# Antibody variants against a Roseobacteraceae SPOR domain-containing protein

Target (residues unprefixed): MTPQKRIPLSLLGAATGLILASLATGAQAACYVEFKAKKDNPLQLFHEVVRIEGPCTQANARAQLQQRLARQGITLLKVMSVRDE

Starting antibody Fv (heavy chain H:, light chain L:, each numbered sequentially): VH: QVQLVQSGGEVKKPGASVKVSCKASGYTSNDLAMSWVRQAPGQGLEWMGWIWSLASLTKYAQKVQGRVSMTIDTHTSTANMELRSLRSDDTAVYYCAKDSYSFSSPPDDSAMDVWGQGTTVTVSS VL: DVVMTQSPLSLPVTLGQPASISCRSSQSLVDSNGNTYLSWFQQRPGQSPRRLIYKVSNRDSGVPDRFSGSGSGTDFTLKISRVEAEDVGVYYCMQDLKNPYTFGGGTKVEIK

Structure prediction before any mutation:
Amino acid sequence: MTPQKRIPLSLLGAATGLILASLATGAQAACYVEFKAKKDNPLQLFHEVVRIEGPCTQANARAQLQQRLARQGITLLKVMSVRDE
Amino acid sequence: QVQLVQSGGEVKKPGASVKVSCKASGYTSNDLAMSWVRQAPGQGLEWMGWIWSLASLTKYAQKVQGRVSMTIDTHTSTANMELRSLRSDDTAVYYCAKDSYSFSSPPDDSAMDVWGQGTTVTVSS
Amino acid sequence: DVVMTQSPLSLPVTLGQPASISCRSSQSLVDSNGNTYLSWFQQRPGQSPRRLIYKVSNRDSGVPDRFSGSGSGTDFTLKISRVEAEDVGVYYCMQDLKNPYTFGGGTKVEIK
Repeated sequence: MTPQKRIPLSLLGAATGLILASLATGAQAACYVEFKAKKDNPLQLFHEVVRIEGPCTQANARAQLQQRLARQGITLLKVMSVRDE
Repeated sequence: QVQLVQSGGEVKKPGASVKVSCKASGYTSNDLAMSWVRQAPGQGLEWMGWIWSLASLTKYAQKVQGRVSMTIDTHTSTANMELRSLRSDDTAVYYCAKDSYSFSSPPDDSAMDVWGQGTTVTVSS
Repeated sequence: DVVMTQSPLSLPVTLGQPASISCRSSQSLVDSNGNTYLSWFQQRPGQSPRRLIYKVSNRDSGVPDRFSGSGSGTDFTLKISRVEAEDVGVYYCMQDLKNPYTFGGGTKVEIK
């Protein structure tokens, strides 16, 4: 039961390969955000890269990620970088 | 335009397992969240669970807790739902339905904006 | 679990006339930021469900403007200003604020 729910491929940096595949499909510039976040009870730590919409800025990244993560009880700790690719 | 394409229908005996796949065609992000919803013949919609690839997070309805596993392969943008120890009352059409990630005005961060075509699972002895 | 109660269960309407479907939740659907997570779905005969409206009143792309949603807190309404033949089907409300996500029991709209 629980072990299958805890195979977090995303924690091993698999996101990097997926981001490259995403770039192959579009002609549009894309904004990629690297971030750290946590969820309590039990404590889980996340370090992920995700594509966001709109302006590729720290402010927009923080706003979008905070909203998306908070729906699931996840606290954004830091936006590490934003890359307009 | 994202389309969710599900695997074909299946007939199973009680006690068996079924795996239904759902490919998000035209979708290439590591950020995919998917609900699984079933509909017994002549009945309403019943949410079975949800998986979010970005946080490796799952939620399962209590009725199926312990019998269901959900995964997403982000390389192929394919979600899978496995339901074990099938009973006759698991006979239903099973749908996948993805969350929106739109931050247009107003933002769409609501569930189930795109649905698969459905997969009929029949459990009979 | 949040119980979603729809009325009526069956709604025969005359073509071209308005229709109104009620949905009530057993708990508030408003989050700490003031967002209300109530959606409406249409299921035409033999088809998959289609989302019409999210967050109470926001129509999805391609949904005709004769569909409108309203309400607050625990009481919500889907209105069709002038029913057309293609509107036949079962309509569901749904909340996605709290685990588990829950649907109303459905309202079957038919042309009489």

All structures and outcomes here are computed predictions, and none was measured in a lab.

## The heavy-chain loops

In CDR-H3, H:S102 grazes E53, while H:D109 hydrogen-bonds to Q67 and, through its backbone, to R71. What does H:S102→P + H:D109→E do to the starting design?

Result: Predicted binding is greatly reduced, and the variant cannot be placed confidently. Proline may restrict the loop, or the longer glutamate may overshoot Q67. The starting design remains the current lead.

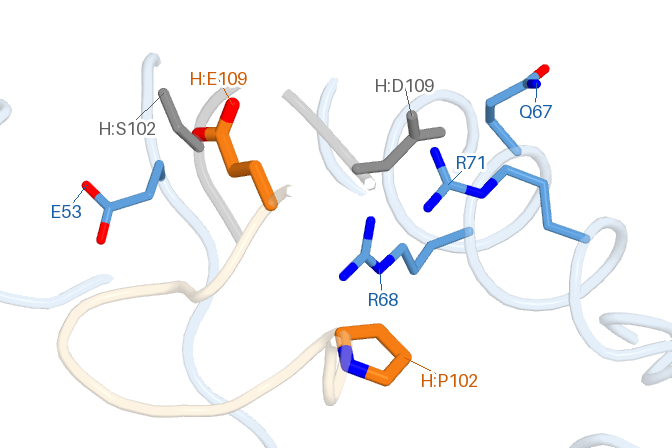
H:S102→P + H:D109→E near E53, Q67 and R71, with old side chains gray, new ones orange and target residues blue. Here and below, any dashes link polar atoms that lie close in one sampled model; the text counts only contacts that most of the models share.

H:A55 in CDR-H2 rests against F46 on a target strand. How does H:A55→F fare?

Result: Predicted binding is improved, making this variant the current lead. The ring keeps F46 and reaches F35, E48, L69 and I74, probably covering a largely hydrophobic patch that alanine leaves open.

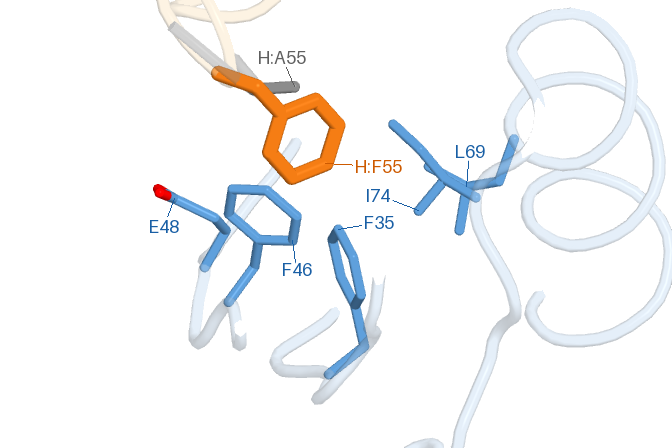
H:A55→F among F35, F46, E48, L69 and I74.

H:F55 lies on that patch, and L:N99 in CDR-L3 brushes Q72. What follows from H:F55→Y + L:N99→H?

Result: Predicted binding is sharply reduced, with no reliable pose, so the current lead stands. Tyrosine's hydroxyl may be hard to accommodate among nonpolar groups, though histidine could also be responsible.

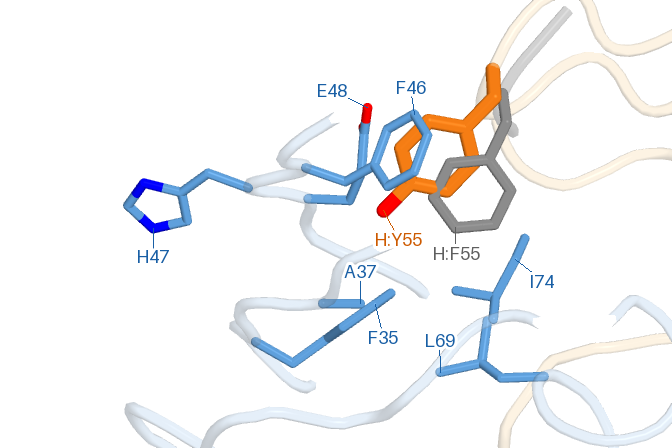
H:F55→Y, overlaid on the earlier pose, near F35, F46, L69 and I74.

## CDR-H3 and the target's helix

H:T28 in CDR-H1 hydrogen-bonds to R51, and H:F103 in CDR-H3 lies against N60 and Q64. What about H:T28→I + H:F103→W?

Result: Predicted binding is essentially unchanged, and neither mutation is kept. Isoleucine trades the R51 bond for packing. Tryptophan hydrogen-bonds to Q64, touches Q67 and bonds to E53 through its backbone. Gains and losses may cancel.

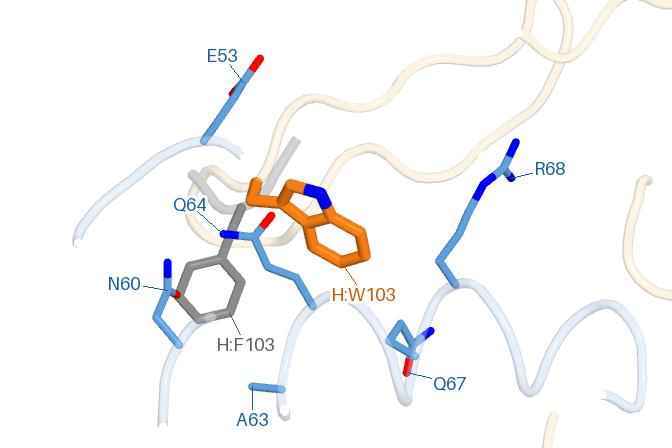
H:F103→W near E53, Q64 and Q67.

H:Y101 in CDR-H3 leans on Q64 and R68, with H:F103 still on N60 and Q64. What comes of H:Y101→F + H:F103→I?

Result: Predicted binding is greatly improved, and this becomes the current lead. The antibody shifts: H:F101 meets Q72, while H:I103 settles against F35, V50, L65 and L69 and bonds to R68 through its backbone. H:W52 gains I74, H:L57 gains F46 and the H:S100 backbone bonds to R68. Burying isoleucine between helix and strands plausibly outweighs losses such as the salt bridge from H:D31 to R68, although the mutations' shares are unresolved.

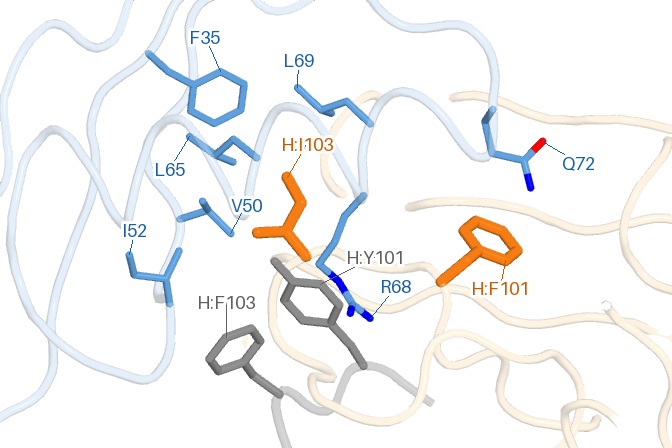
H:Y101→F + H:F103→I in the new pose, near F35, V50, L65, L69 and Q72.

H:I103 occupies that hydrophobic pocket, and L:N99 now hydrogen-bonds to Q72. How does H:I103→T + L:N99→T compare?

Result: The pair is dropped, as predicted binding is much reduced. The pose shifts, leaving H:T103 on Q64 and L:T99 without a stable partner. Threonine is branched like isoleucine but probably too small and polar for the pocket; the lost Q72 bond may also matter.

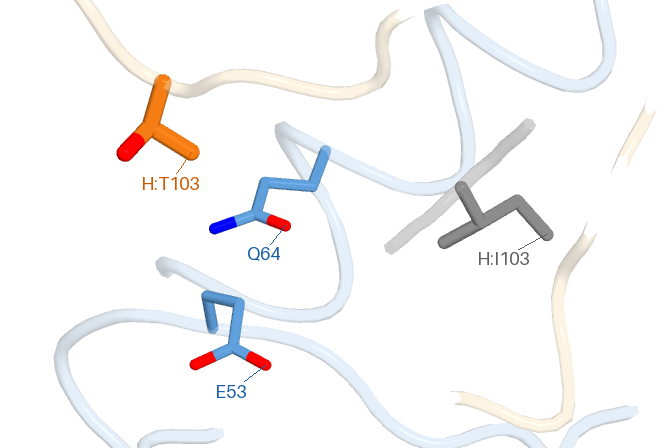
H:I103→T in the shifted pose, near E53 and Q64.

## Around F46, R68 and R71

H:F55 spans F35, F46, E48, L69 and I74, while H:P107 in CDR-H3 hardly meets R68. What is the effect of H:F55→L + H:P107→G?

Result: This variant becomes the current lead, with predicted binding improved. Leucine retains only F46, but neighboring H:L54 picks up F35. The H:G107 backbone bonds to R68, while H:I103 exchanges its R68 bond for packing. Flexible glycine may help the loop fit around the arginine, though neither mutation is tested alone.

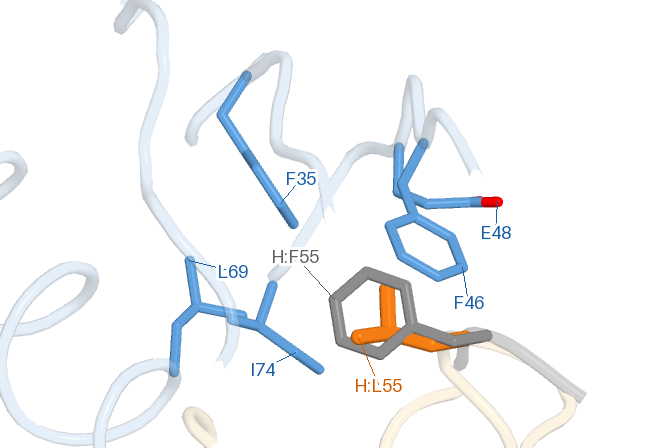
H:F55→L near F35, F46, L69 and I74.

L:L97 in CDR-L3 only skims R71. Does L:L97→V make a difference?

Result: Predicted binding is about the same, and leucine stays. Valine also just skims R71, suggesting that this peripheral side chain contributes little.

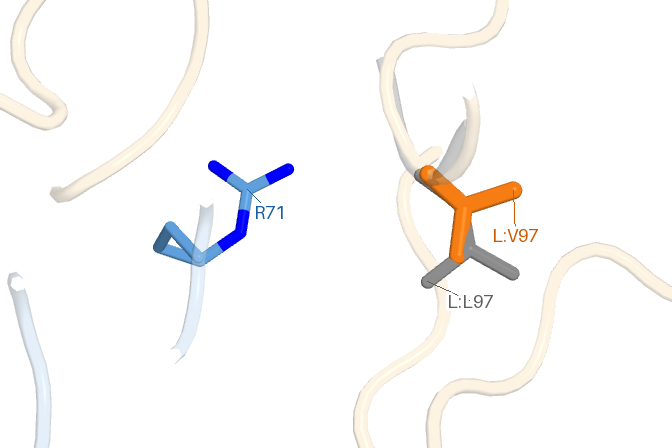
L:L97→V beside R71.

H:S100 in CDR-H3 bonds to R68 through its backbone. What happens with H:S100→L?

Result: Predicted binding is heavily reduced, so serine stays. Leucine merely brushes Q72, and the R68 bond disappears. H:W52 also loses I74, and H:L57 loses K39. Even a backbone contact can depend on side-chain size, here perhaps because extra bulk displaces the loop.

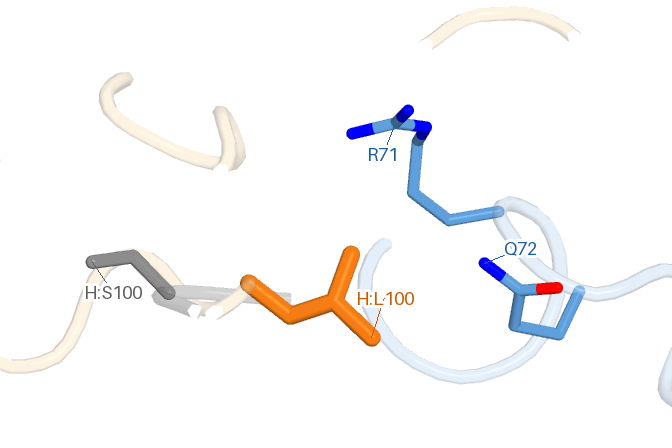
H:S100→L near R71 and Q72.

## Along CDR-H3

H:I103 nestles against V50, L65, R68 and L69. What does restoring the original residue with H:I103→F do?

Result: The reversal is not kept, because predicted binding is strongly reduced. Phenylalanine touches the same residues, but H:F101 loses R71, and the bonds from H:S104 to R51 and H:G107 to R68 vanish. The ring probably fits at the expense of the surrounding loop. With everything else held constant, isoleucine itself is favored.

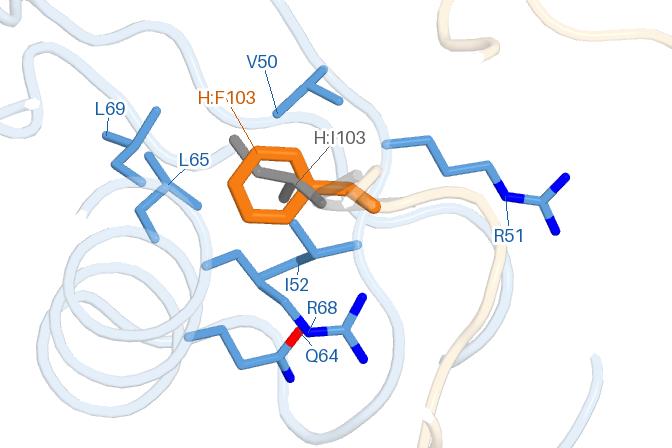
H:I103→F among V50, L65, R68 and L69.

Next to H:I103 in its pocket, H:S104 hydrogen-bonds to the backbone of R51. How does H:I103→P + H:S104→N turn out?

Result: Predicted binding is reduced by a wide margin, and the current lead holds. The antibody moves, putting proline against E53 and leaving asparagine without a lasting contact. Vacating the pocket and losing the bond to the strand are both likely costs.

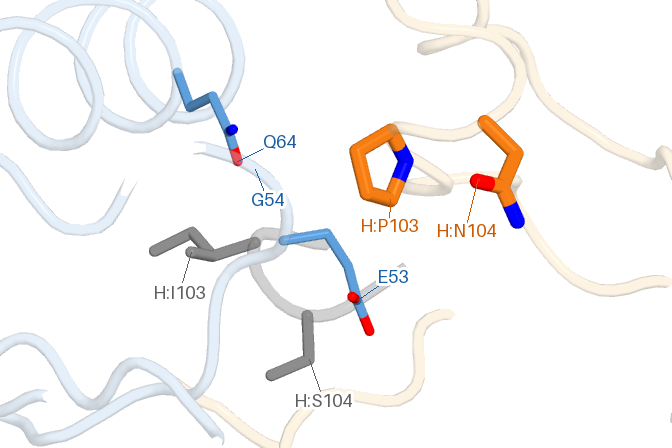
H:I103→P + H:S104→N in the shifted pose, near E53, G54 and Q64.

H:I103 sits by L65, R68 and L69, whereas H:S110 scarcely reaches R71. What about H:I103→K + H:S110→E?

Result: Predicted binding is far reduced and no dependable pose emerges, so both mutations are discarded. Lysine would bring positive charge into a hydrophobic site beside R68, a likely penalty, though glutamate's part is unknown.

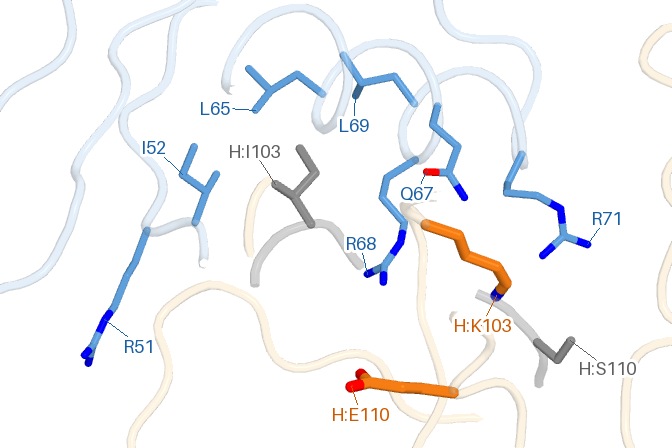
H:I103→K + H:S110→E, overlaid on the earlier pose, near L65, R68, L69 and R71.

H:F101 lies against R71 and Q72. H:D109 touches R68 and R71, hydrogen-bonds to Q67 and bonds to R71 through its backbone. What does H:F101→Q + H:D109→H bring?

Result: Predicted binding is severely reduced, leaving the current lead in place. Glutamine bonds to R68 but gives up the ring's packing. Histidine keeps R68 and the backbone bond but loses Q67. Removing both an aromatic surface and a negative charge probably suits this arginine-rich helix poorly.

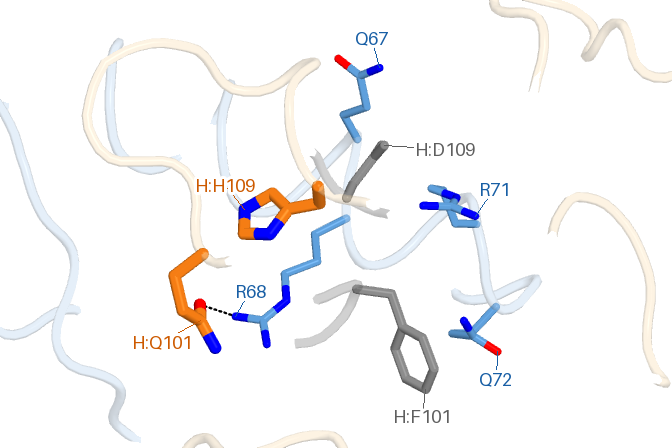
H:F101→Q + H:D109→H near Q67, R68, R71 and Q72.

## CDR-H2 and the target's strands

H:L57 in CDR-H2 rests on K39 and F46. How does H:L57→Y perform?

Result: Leucine stays, since predicted binding is greatly reduced. Tyrosine keeps K39 but swaps F46 for I74, while H:W52 loses I74 and H:F101 loses Q72. The larger ring seems to crowd out existing contacts.

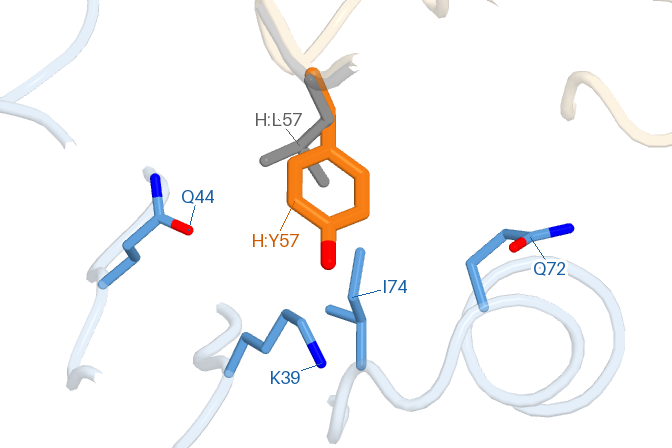
H:L57→Y near K39, Q72 and I74.

H:L55 touches F46. What is the outcome of H:L55→W?

Result: Predicted binding is sharply reduced, with no trustworthy pose, and leucine is retained. The site accepts leucine or phenylalanine in other variants, so tryptophan probably exceeds the available space.

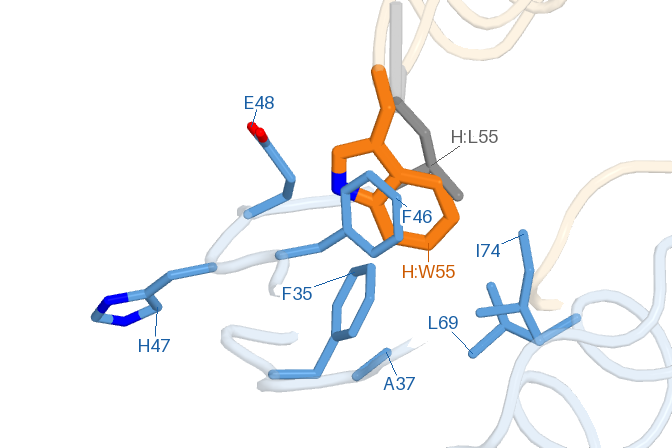
H:L55→W, overlaid on the earlier pose, near F35, F46, L69 and I74.

## The loops beside the helix's arginines

H:D108 in CDR-H3 makes a backbone hydrogen bond to R68. What does H:D108→E change?

Result: Predicted binding is effectively unchanged, and aspartate is kept. Glutamate only grazes R68, so that bond appears dispensable, perhaps because the negative charge remains and other loop residues hold the arginine.

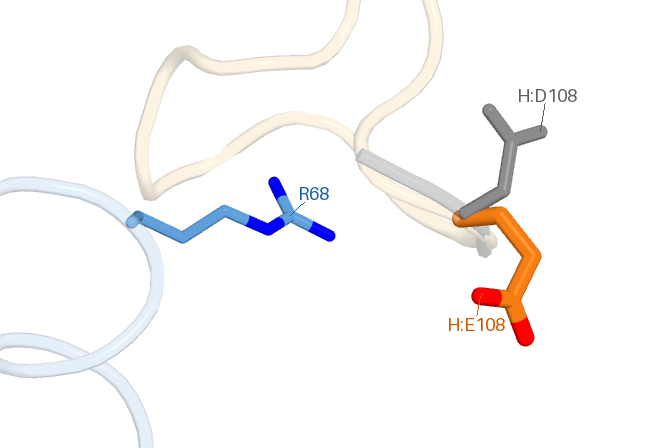
H:D108→E beside R68.

The H:G107 backbone bonds to R68, and L:Y37 in CDR-L1 lies against R71. What follows from H:G107→K + L:Y37→S?

Result: Predicted binding is much reduced, and the current lead stands. Lysine preserves the backbone bond, but serine hardly reaches R71, and H:F101 loses it too. Lost aromatic packing, added positive charge near the arginines, or both could explain the drop.

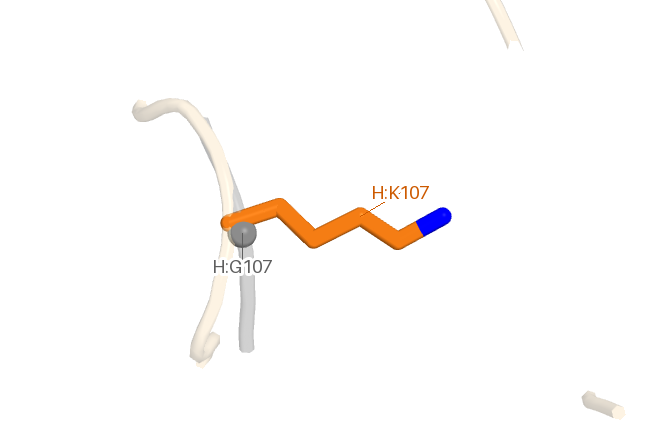
H:G107→K, with no target residue close enough to be drawn.

## What this target wants from a binder

The best design overall carries H:A55→L + H:Y101→F + H:F103→I + H:P107→G, and its predicted binding is greatly improved over the start, with a confidently modelled interface.

Its sequence: VH: QVQLVQSGGEVKKPGASVKVSCKASGYTSNDLAMSWVRQAPGQGLEWMGWIWSLLSLTKYAQKVQGRVSMTIDTHTSTANMELRSLRSDDTAVYYCAKDSFSISSPGDDSAMDVWGQGTTVTVSS VL: DVVMTQSPLSLPVTLGQPASISCRSSQSLVDSNGNTYLSWFQQRPGQSPRRLIYKVSNRDSGVPDRFSGSGSGTDFTLKISRVEAEDVGVYYCMQDLKNPYTFGGGTKVEIK

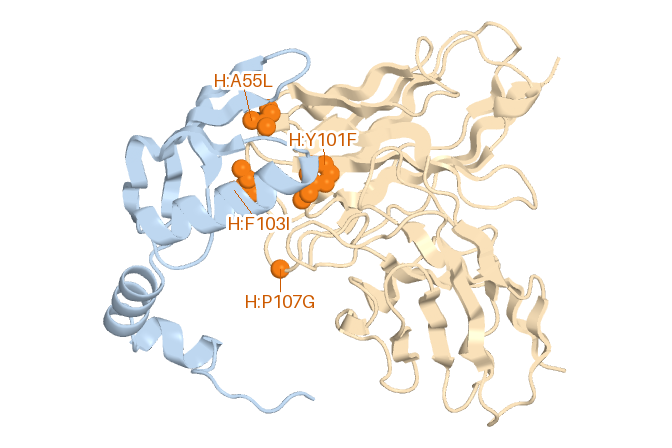
The whole final complex, with the target pale blue, the antibody pale orange and changed side chains as orange spheres.

The predictions favor a compact hydrophobic anchor between helix and strands: H:I103 against V50, L65 and L69. Phenylalanine fares far worse there, as do paired mutations introducing threonine, proline or lysine. CDR-H2 covers the adjoining surface of F35, F46 and I74 with H:W52 and medium-sized nonpolar side chains at H:L54, H:L55 and H:L57.

On the helix, the favored design wraps R68 in CDR-H3 backbone hydrogen bonds, with small residues at H:S100 and H:G107. Aromatic H:F101 and L:Y37 flank R71, acidic H:D109 and L:D96 engage Q67 and R71, and L:N99 and L:Y101 hydrogen-bond to Q72. Conservative changes at L:L97 and H:D108 appear tolerated.

The predictions argue against extra bulk at H:S100, tryptophan at H:L55 and tyrosine at H:L57. Less certainly, because the evidence comes from paired mutations, they also disfavor adding positive charge near R68 and stripping aromatic rings from around R71.